Biochemist: An arginine stands among the leucines of one helix at this site on the target, a glutathione-specific gamma-glutamylcyclotransferase from Harpellales. We start with an 84-residue minibinder.

Target: MTNDFSDGVWIFGYGSLIWKVDFPIEDQAFGYISGYVRRFWQKSHDHRGTEESPGFVVTLIEKDTFLKFEDMTDDEHNFKCWGMAYKIKSGEEDQVLKHLDHREKVLKIFLFKKYNFFNDGYTIHKVKVYSDIPGESSNPKVLLNNAIVYIGKEDNPSFGGPLDITTISKTVAFNVGPSGTNLEYFLNLFEALKSKSPHALDNHLVQLHSAVMDLVKSSKDQS

Starting binder: SPYFNDRGLAERFAARLARLAREARAEGDDLLADARLEMRRQHLAGDEDYAKNVFEKFDLSFRQAKELLTVLQRYVNAFFGFNL

Modelled complex:
Amino acid sequence: MTNDFSDGVWIFGYGSLIWKVDFPIEDQAFGYISGYVRRFWQKSHDHRGTEESPGFVVTLIEKDTFLKFEDMTDDEHNFKCWGMAYKIKSGEEDQVLKHLDHREKVLKIFLFKKYNFFNDGYTIHKVKVYSDIPGESSNPKVLLNNAIVYIGKEDNPSFGGPLDITTISKTVAFNVGPSGTNLEYFLNLFEALKSKSPHALDNHLVQLHSAVMDLVKSSKDQS
Amino acid sequence: SPYFNDRGLAERFAARLARLAREARAEGDDLLADARLEMRRQHLAGDEDYAKNVFEKFDLSFRQAKELLTVLQRYVNAFFGFNL
Repeated sequence: MTNDFSDGVWIFGYGSLIWKVDFPIEDQAFGYISGYVRRFWQKSHDHRGTEESPGFVVTLIEKDTFLKFEDMTDDEHNFKCWGMAYKIKSGEEDQVLKHLDHREKVLKIFLFKKYNFFNDGYTIHKVKVYSDIPGESSNPKVLLNNAIVYIGKEDNPSFGGPLDITTISKTVAFNVGPSGTNLEYFLNLFEALKSKSPHALDNHLVQLHSAVMDLVKSSKDQS
Repeated sequence: SPYFNDRGLAERFAARLARLAREARAEGDDLLADARLEMRRQHLAGDEDYAKNVFEKFDLSFRQAKELLTVLQRYVNAFFGFNL
């Protein structure tokens, strides 16, 4: 994992990592990855919900997979996912990556070999991170040639999509898990992205915000 | 480890393994119960290979292995959802 990172080791965050970093960093960059769509389509059984009433958190869907879902009603045609890349503090790269890679690799390799299962956990991807050059919409600047991103893809057992905004918003507005409310997770993500740039907000996030806030307002009016 | 604050997730994973082990034992599935308790023990002891060790030590049926895997997948997915 670390042998191709001449500029240090960078991890790209698209969910909790955008507003909550629990490892030592020495630099960060705001930018986007291309060919991915962010969706609140991952069930959360032990974080922002429970086994009996799971919450929803974000994952990424590759462009080709997303197009198969026939959900082309939003403005996600540019397939940009804005987020934060973080440079791991020099000298701590191996320990941080071991922590992440151990959980991913052990499940995948072992279970495939012994029981002929595929472990559909998180997968590791190397991606370029871009920024838009002002006035040059067709020529984005490459900020990072090799950032690492961990994705719970559509074959992950916790993947619950495709789902419409109405279904997701009811859960996000009201579900509670051991780490706090699903609403807290969503608003932290939404506000963190909004504070960086209005361009960072996917239409999915904007639509979900409107629906969630309407549900919260309606709940207060009925009490 | 000072990286990736997951203490609450780890504690709930251990508690779930203990609960499911009791349920398996009550149903007479002693092998699955023993596997779940050993996974809990190694995980709490900080053995990085806890999952590998248990799946190698116990000759689980396909059903038993799948049931143990489901709990582990939920833990791993919760870790990434909480931290990334």

Structural biologist: That arginine is the target's R103. Every structure and binding outcome we discuss is computed, not measured.

Biochemist: The first trial substitutes A65V, Y75F and F80L in the binder's fourth helix. What happens?

Structural biologist: Computed binding goes down. Binder F80 rests against target L100, Y122 and Y150, whereas leucine keeps only Y122, perhaps leaving that space underfilled. V65 retains target Y115 but loses F117, and F75 merely grazes target R103.

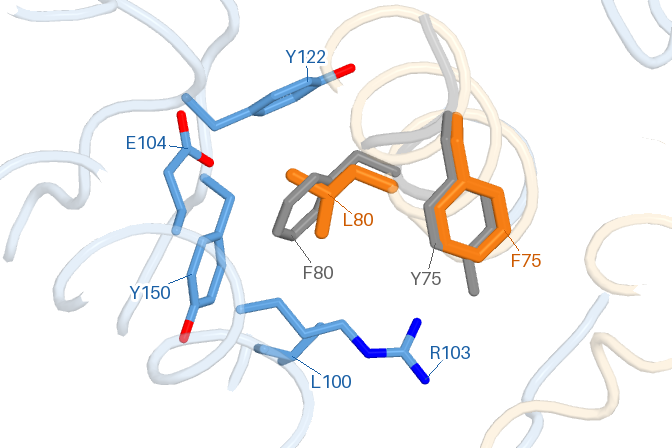
F80L and Y75F near target L100, R103, Y122 and Y150, with old side chains gray, new ones orange and target residues blue. Dashes in these pictures mark polar contacts in a single prediction; the text goes by what most predictions agree on, which may be fewer bonds.

Biochemist: What about Y3T, Y75K and A78M?

Structural biologist: They are predicted to be severely damaging, and no reliable pose emerges. Binder Y3, in the N-terminal loop, normally lies against target F23, P24, Q95 and V96 and hydrogen-bonds to E92 and Q95. Threonine probably cannot span that patch. Binder Y75 and A78 had little contact to lose, though their replacements could also interfere.

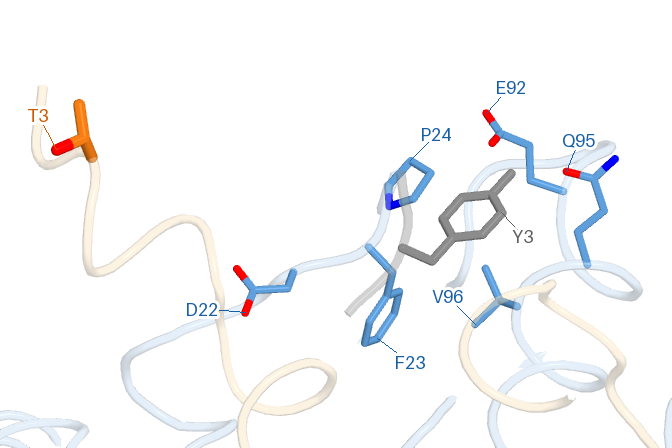
Y3T laid onto the earlier design's pose, near target F23, P24, E92, Q95 and V96.

Biochemist: And the loop substitutions L60V and L84T?

Structural biologist: A predicted loss. The binder's terminal L84 sits against target Y150 and makes backbone hydrogen bonds with G15, S16 and L17. Threonine shifts those bonds to Y14 and G15 and leans on Y14 and Y122, suggesting that leucine helps seat the tail. Binder position 60 only brushes target Y115 either way.

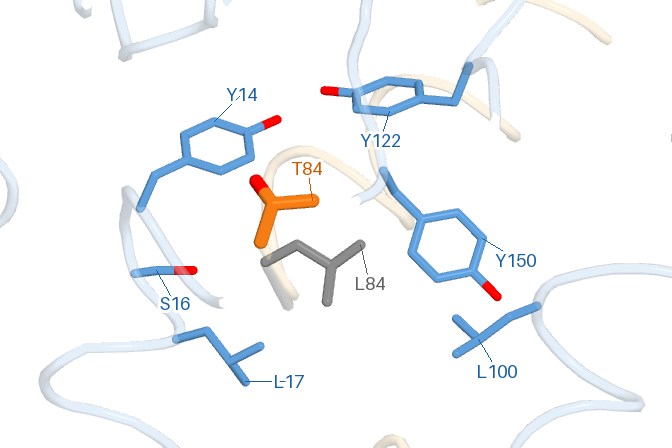
L84T near target Y14, S16, L17, Y122 and Y150.

Biochemist: How do R16Q in the first helix and A51S in the third fare?

Structural biologist: They are predicted to be tolerated, without improving on the parent sequence. Glutamine gives up binder R16's salt bridge to target E51, so that bridge looks dispensable. Binder S51 just skims target V106 and F110.

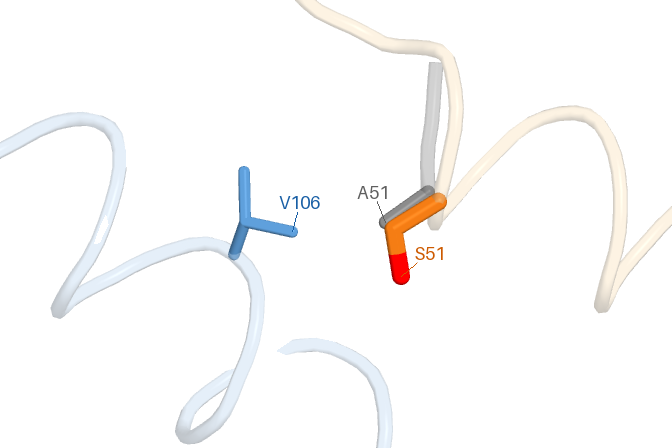
A51S beside target V106.

Biochemist: What do F4Y, F55L and L69Q do?

Structural biologist: They are expected to reduce affinity sharply, and the pose becomes uncertain. Binder F4 nestles among target F23, V96, H99 and L100, where an added hydroxyl may fit poorly. Binder F55 covers target F110 and L111, and binder L69 meets target L111 and F117. Any of the three substitutions could upset this hydrophobic packing.

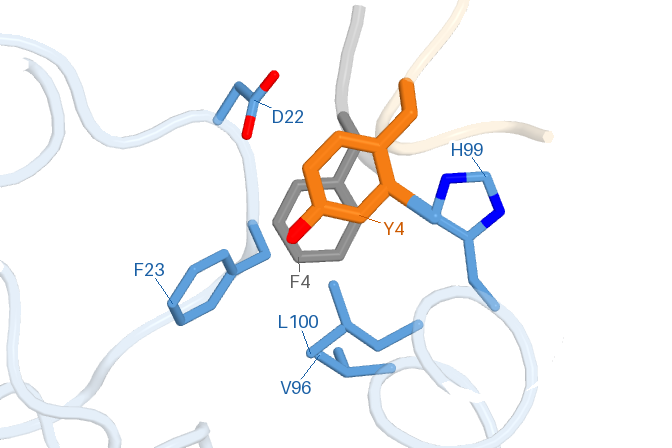
F4Y near target F23, V96, H99 and L100.

Biochemist: And Q73H with F82Q, both in the fourth helix?

Structural biologist: Computed binding stays about level, so the parent sequence stands. Binder H73 adds target D120 to the existing P157 contact. Binder Q82 keeps target H47 but gives up the phenylalanine's contacts with S16, K20 and S179. Either both matter little or they offset each other.

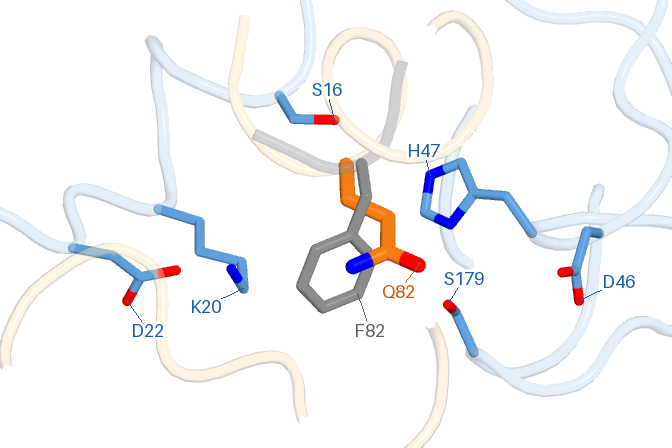
F82Q near target S16, K20, H47 and S179.

Biochemist: What comes of L9D, D49Y and A65L?

Structural biologist: The trial is predicted to be harmful. Binder position 9, in the first helix, trades packing against target D46 for a hydrogen bond to H47, and a carboxylate so near D46 may be repelled. Binder Y49 finds no lasting partner, while L65 keeps alanine's contacts with target Y115 and F117.

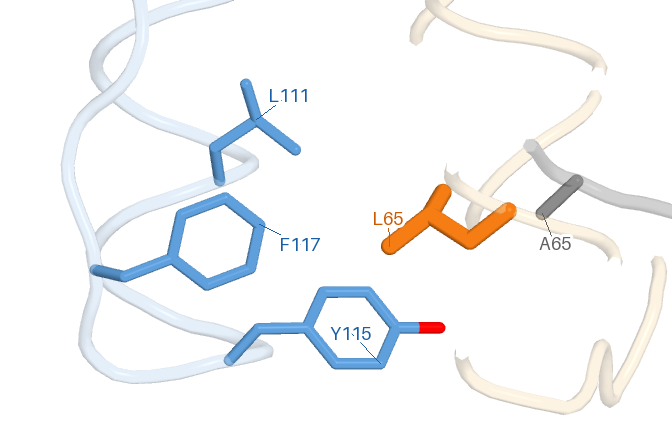
A65L near target L111, Y115 and F117.

Biochemist: Suppose the fourth helix takes L69R and N77D.

Structural biologist: That is a predicted gain, and it becomes the parent sequence. Where leucine touched target L111 and F117, binder R69 lies along L107, F110 and F117 and hydrogen-bonds to the N119 backbone. Arginine's long stem can preserve greasy contact while its tip reaches polar groups. Binder D77 keeps the hydrogen bond to target S158 and exchanges the one to N156 for one to Y122. Either substitution could be responsible.

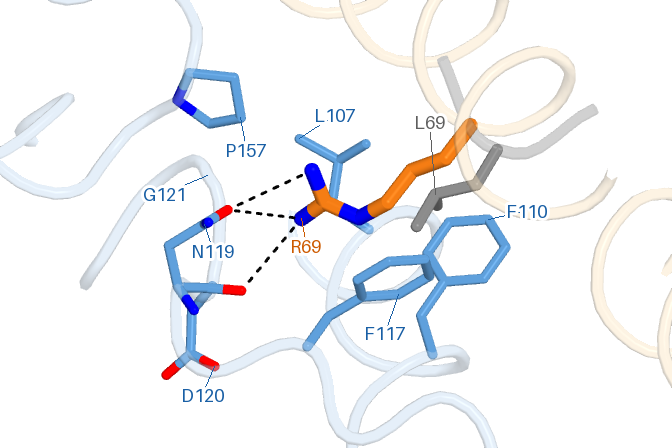
L69R near target L107, F110, F117 and N119.

Biochemist: On that background, what about K52E, Q73H and G81Q?

Structural biologist: Computed binding goes up, and all three enter the parent sequence. Binder G81, near the end of the fourth helix, offered only backbone hydrogen bonds to target S16 and H47. Glutamine keeps those, adds bonds to Q42, S44 and the K43 backbone, and nestles against V57, apparently filling a vacant polar pocket. Binder H73 gains target L107 and the D120 backbone, and position 52 moves from target I109 to F110. Q81 is the likeliest contributor, but it is not tested alone.

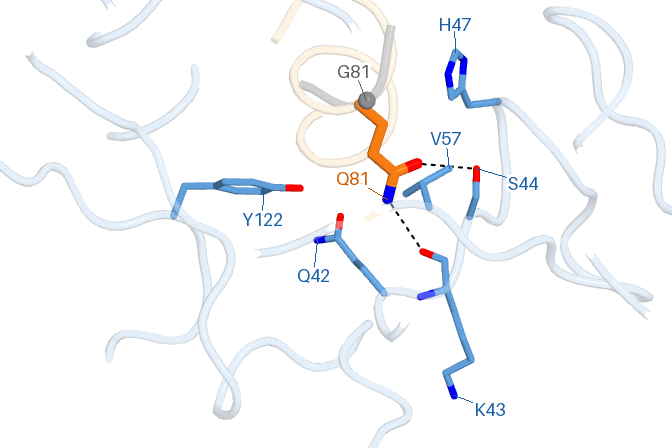
G81Q among target Q42, K43, S44, H47 and V57.

Biochemist: And A10D, F82I and N83Y?

Structural biologist: They are predicted to be advantageous and are carried forward. Binder I82 keeps only target H47, dropping K20 and S179. Next door, Y83 settles against target D22, which asparagine hardly reached. Binder D10 only grazes target R103, though their charges are complementary. Binder L84 also gains packing with target L17, so the tail may sit better, but the contacts offer no clear explanation.

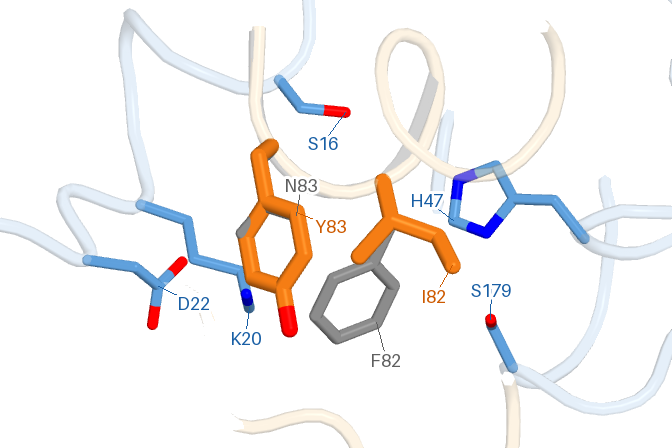
F82I and N83Y near target K20, D22, H47 and S179.

Biochemist: What follows from E48A, E52D and F58Y, in and around the third helix?

Structural biologist: They are predicted to be harmless but no better, and are not kept. Binder A48 loses the salt bridge to target K98 while retaining a backbone hydrogen bond to H102. Binder D52 still meets target F110, and Y58 loses a backbone bond to target K114. Neither lost interaction looks essential.

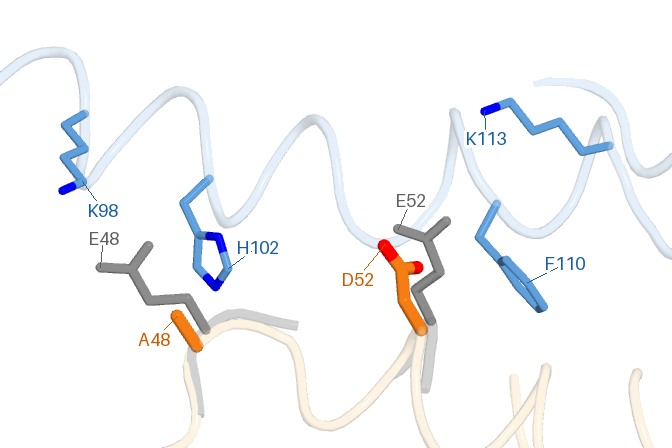
E48A and E52D near target K98, H102 and F110.

Biochemist: How about L60F, Y75F and F79E?

Structural biologist: Computed binding drops. Binder F79, in the fourth helix, covers target L100 and R103. Glutamate forms a salt bridge with R103 but abandons L100, possibly a poor exchange beside a hydrophobic surface. Binder F75 lacks the hydroxyl that bonds to target R103 in the current parent sequence. Binder F60's new hold on target Y115 does not rescue the combination.

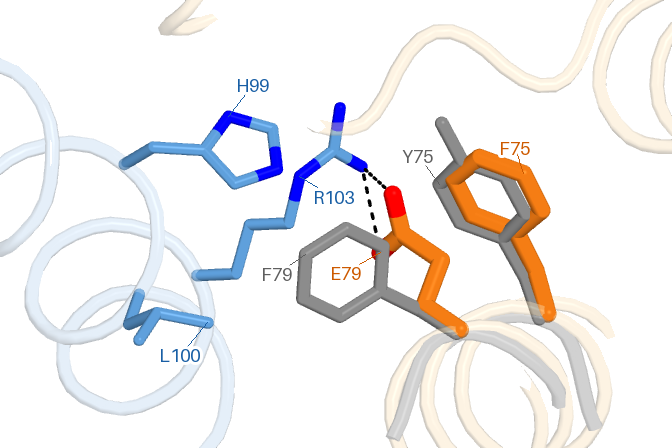
F79E and Y75F near target H99, L100 and R103.

Biochemist: Then E52K, F55Q and K66Q?

Structural biologist: No real change in affinity is expected, and the parent sequence stays. In the third helix, binder F55 now contacts target K114 and Y115. Glutamine instead lies against F110 and bonds to the F110 and L111 backbone, which may compensate for the ring. Binder K52 leaves target F110 and just brushes I109, and Q66 touches target F117 as lysine did.

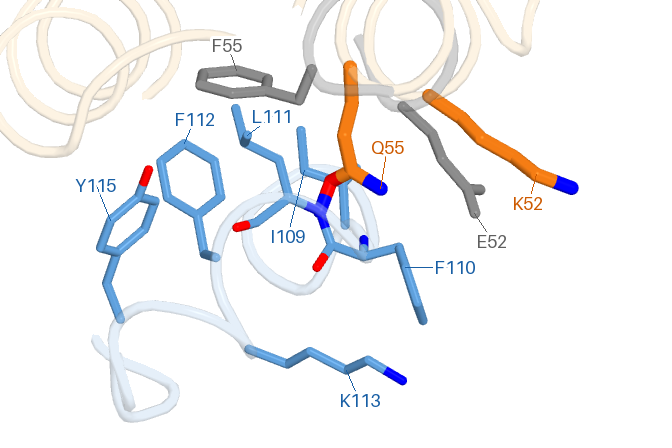
F55Q and E52K near target I109, F110, L111 and Y115.

Biochemist: What of R12Y and S61D?

Structural biologist: The pair is predicted to be damaging. In the first helix, binder Y12 still lies against target D46 and P178 but cannot reproduce arginine's salt bridge to D46, so charge probably matters there. Binder position 61 scarcely meets target Y115 before or after, although an effect of its new charge cannot be excluded.

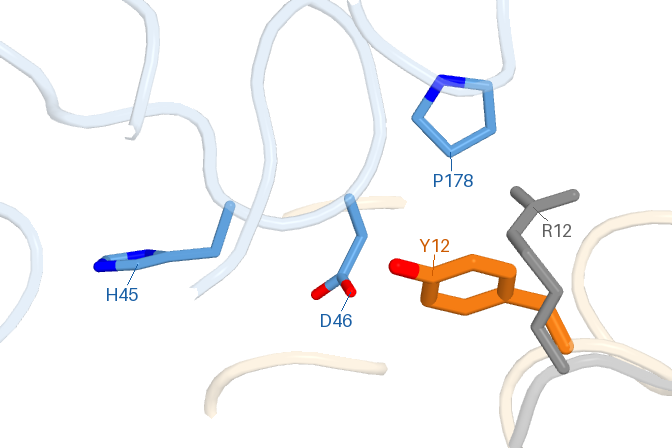
R12Y near target H45, D46 and P178.

Biochemist: And R74Y, A78H and F79W in the fourth helix?

Structural biologist: They bring a predicted loss. Binder Y74 keeps target H45 but forfeits the salt bridge to E51. Binder H78 expands from target D46 to S44 and H45, adding hydrogen bonds, and W79 retains target L100 and R103. Yet binder F4 loses target L100 and Q81 loses its backbone bond to target H47, so the larger rings may displace neighbouring anchors.

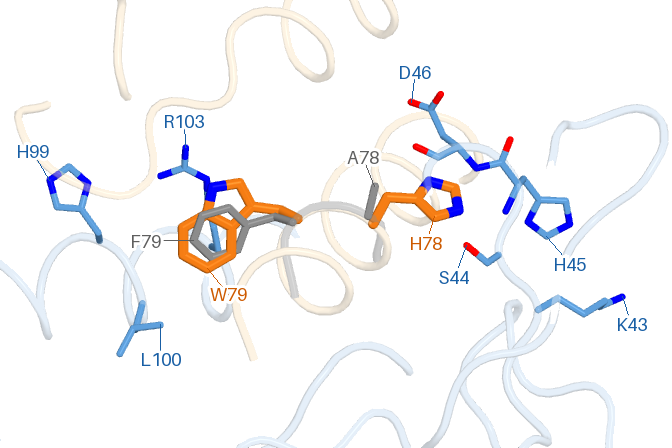
A78H and F79W near target S44, H45, D46, L100 and R103.

Biochemist: What happens with R16Y, F80Y and L84Q?

Structural biologist: Computed binding falls steeply. Binder Q84 abandons leucine's packing with target L17, L100 and Y150 and shifts toward Y14, much as threonine did. Binder Y80 adds hydrogen bonds to the target's L100 and E104 backbone, though burying a hydroxyl can be costly. Binder Y16 loses the salt bridge arginine now makes with target D46. The displaced tail is a plausible cause, but these effects cannot be separated.

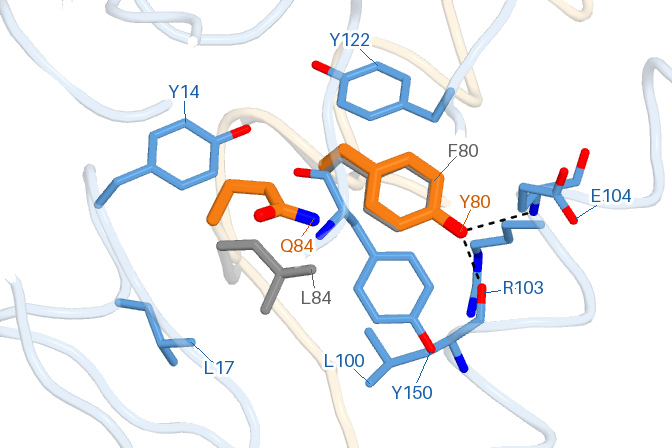
L84Q and F80Y near target Y14, L17, L100, E104 and Y150.

Biochemist: Which design comes out best overall?

Structural biologist: The one carrying A10D, K52E, L69R, Q73H, N77D, G81Q, F82I and N83Y. It is predicted to bind far better than the start, with a confidently modelled interface.

Final binder: SPYFNDRGLDERFAARLARLAREARAEGDDLLADARLEMRRQHLAGDEDYAENVFEKFDLSFRQAKELRTVLHRYVDAFFQIYL

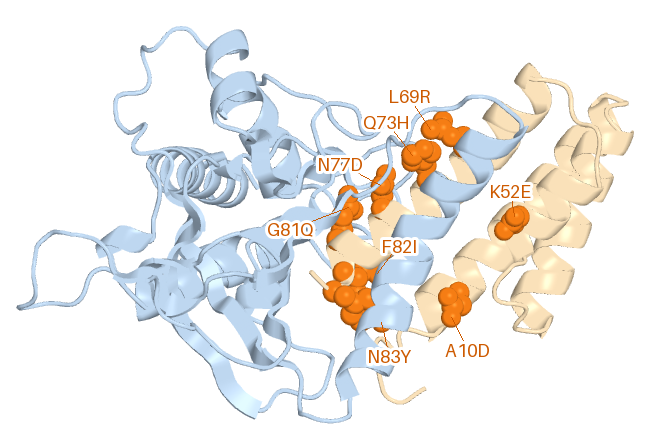
The final complex, with the target pale blue, the binder pale orange and side chains that differ from the start as orange spheres.

Biochemist: So what does this target want from a binder?

Structural biologist: The predictions favor hydrophobic anchors surrounded by well-placed polar groups, although the substitutions always come in combination. Binder Y3 and F4 supply rings for the patch around target V96, F79 and F80 flank target R103, and L84 supplies an aliphatic side chain between target L17, L100 and Y150.

They also favor long or polar side chains along the fourth helix: binder R69 and H73 reaching past target L107 to D120, D77 bonding to target S158, and Q81 filling the pocket at target Q42 and S44. Positive charge at binder 12 and 74 complements target D46 and E51, and the best tail pairs I82 with Y83. Binder positions 48 and 52 look permissive.

The computed losses argue against shrinking binder 3 or 80, making 79 or 84 polar, adding hydroxyls at 4 or 80, and crowding 78 and 79. Extra hydrogen bonds do not ensure better predicted binding when the anchors lose their packing.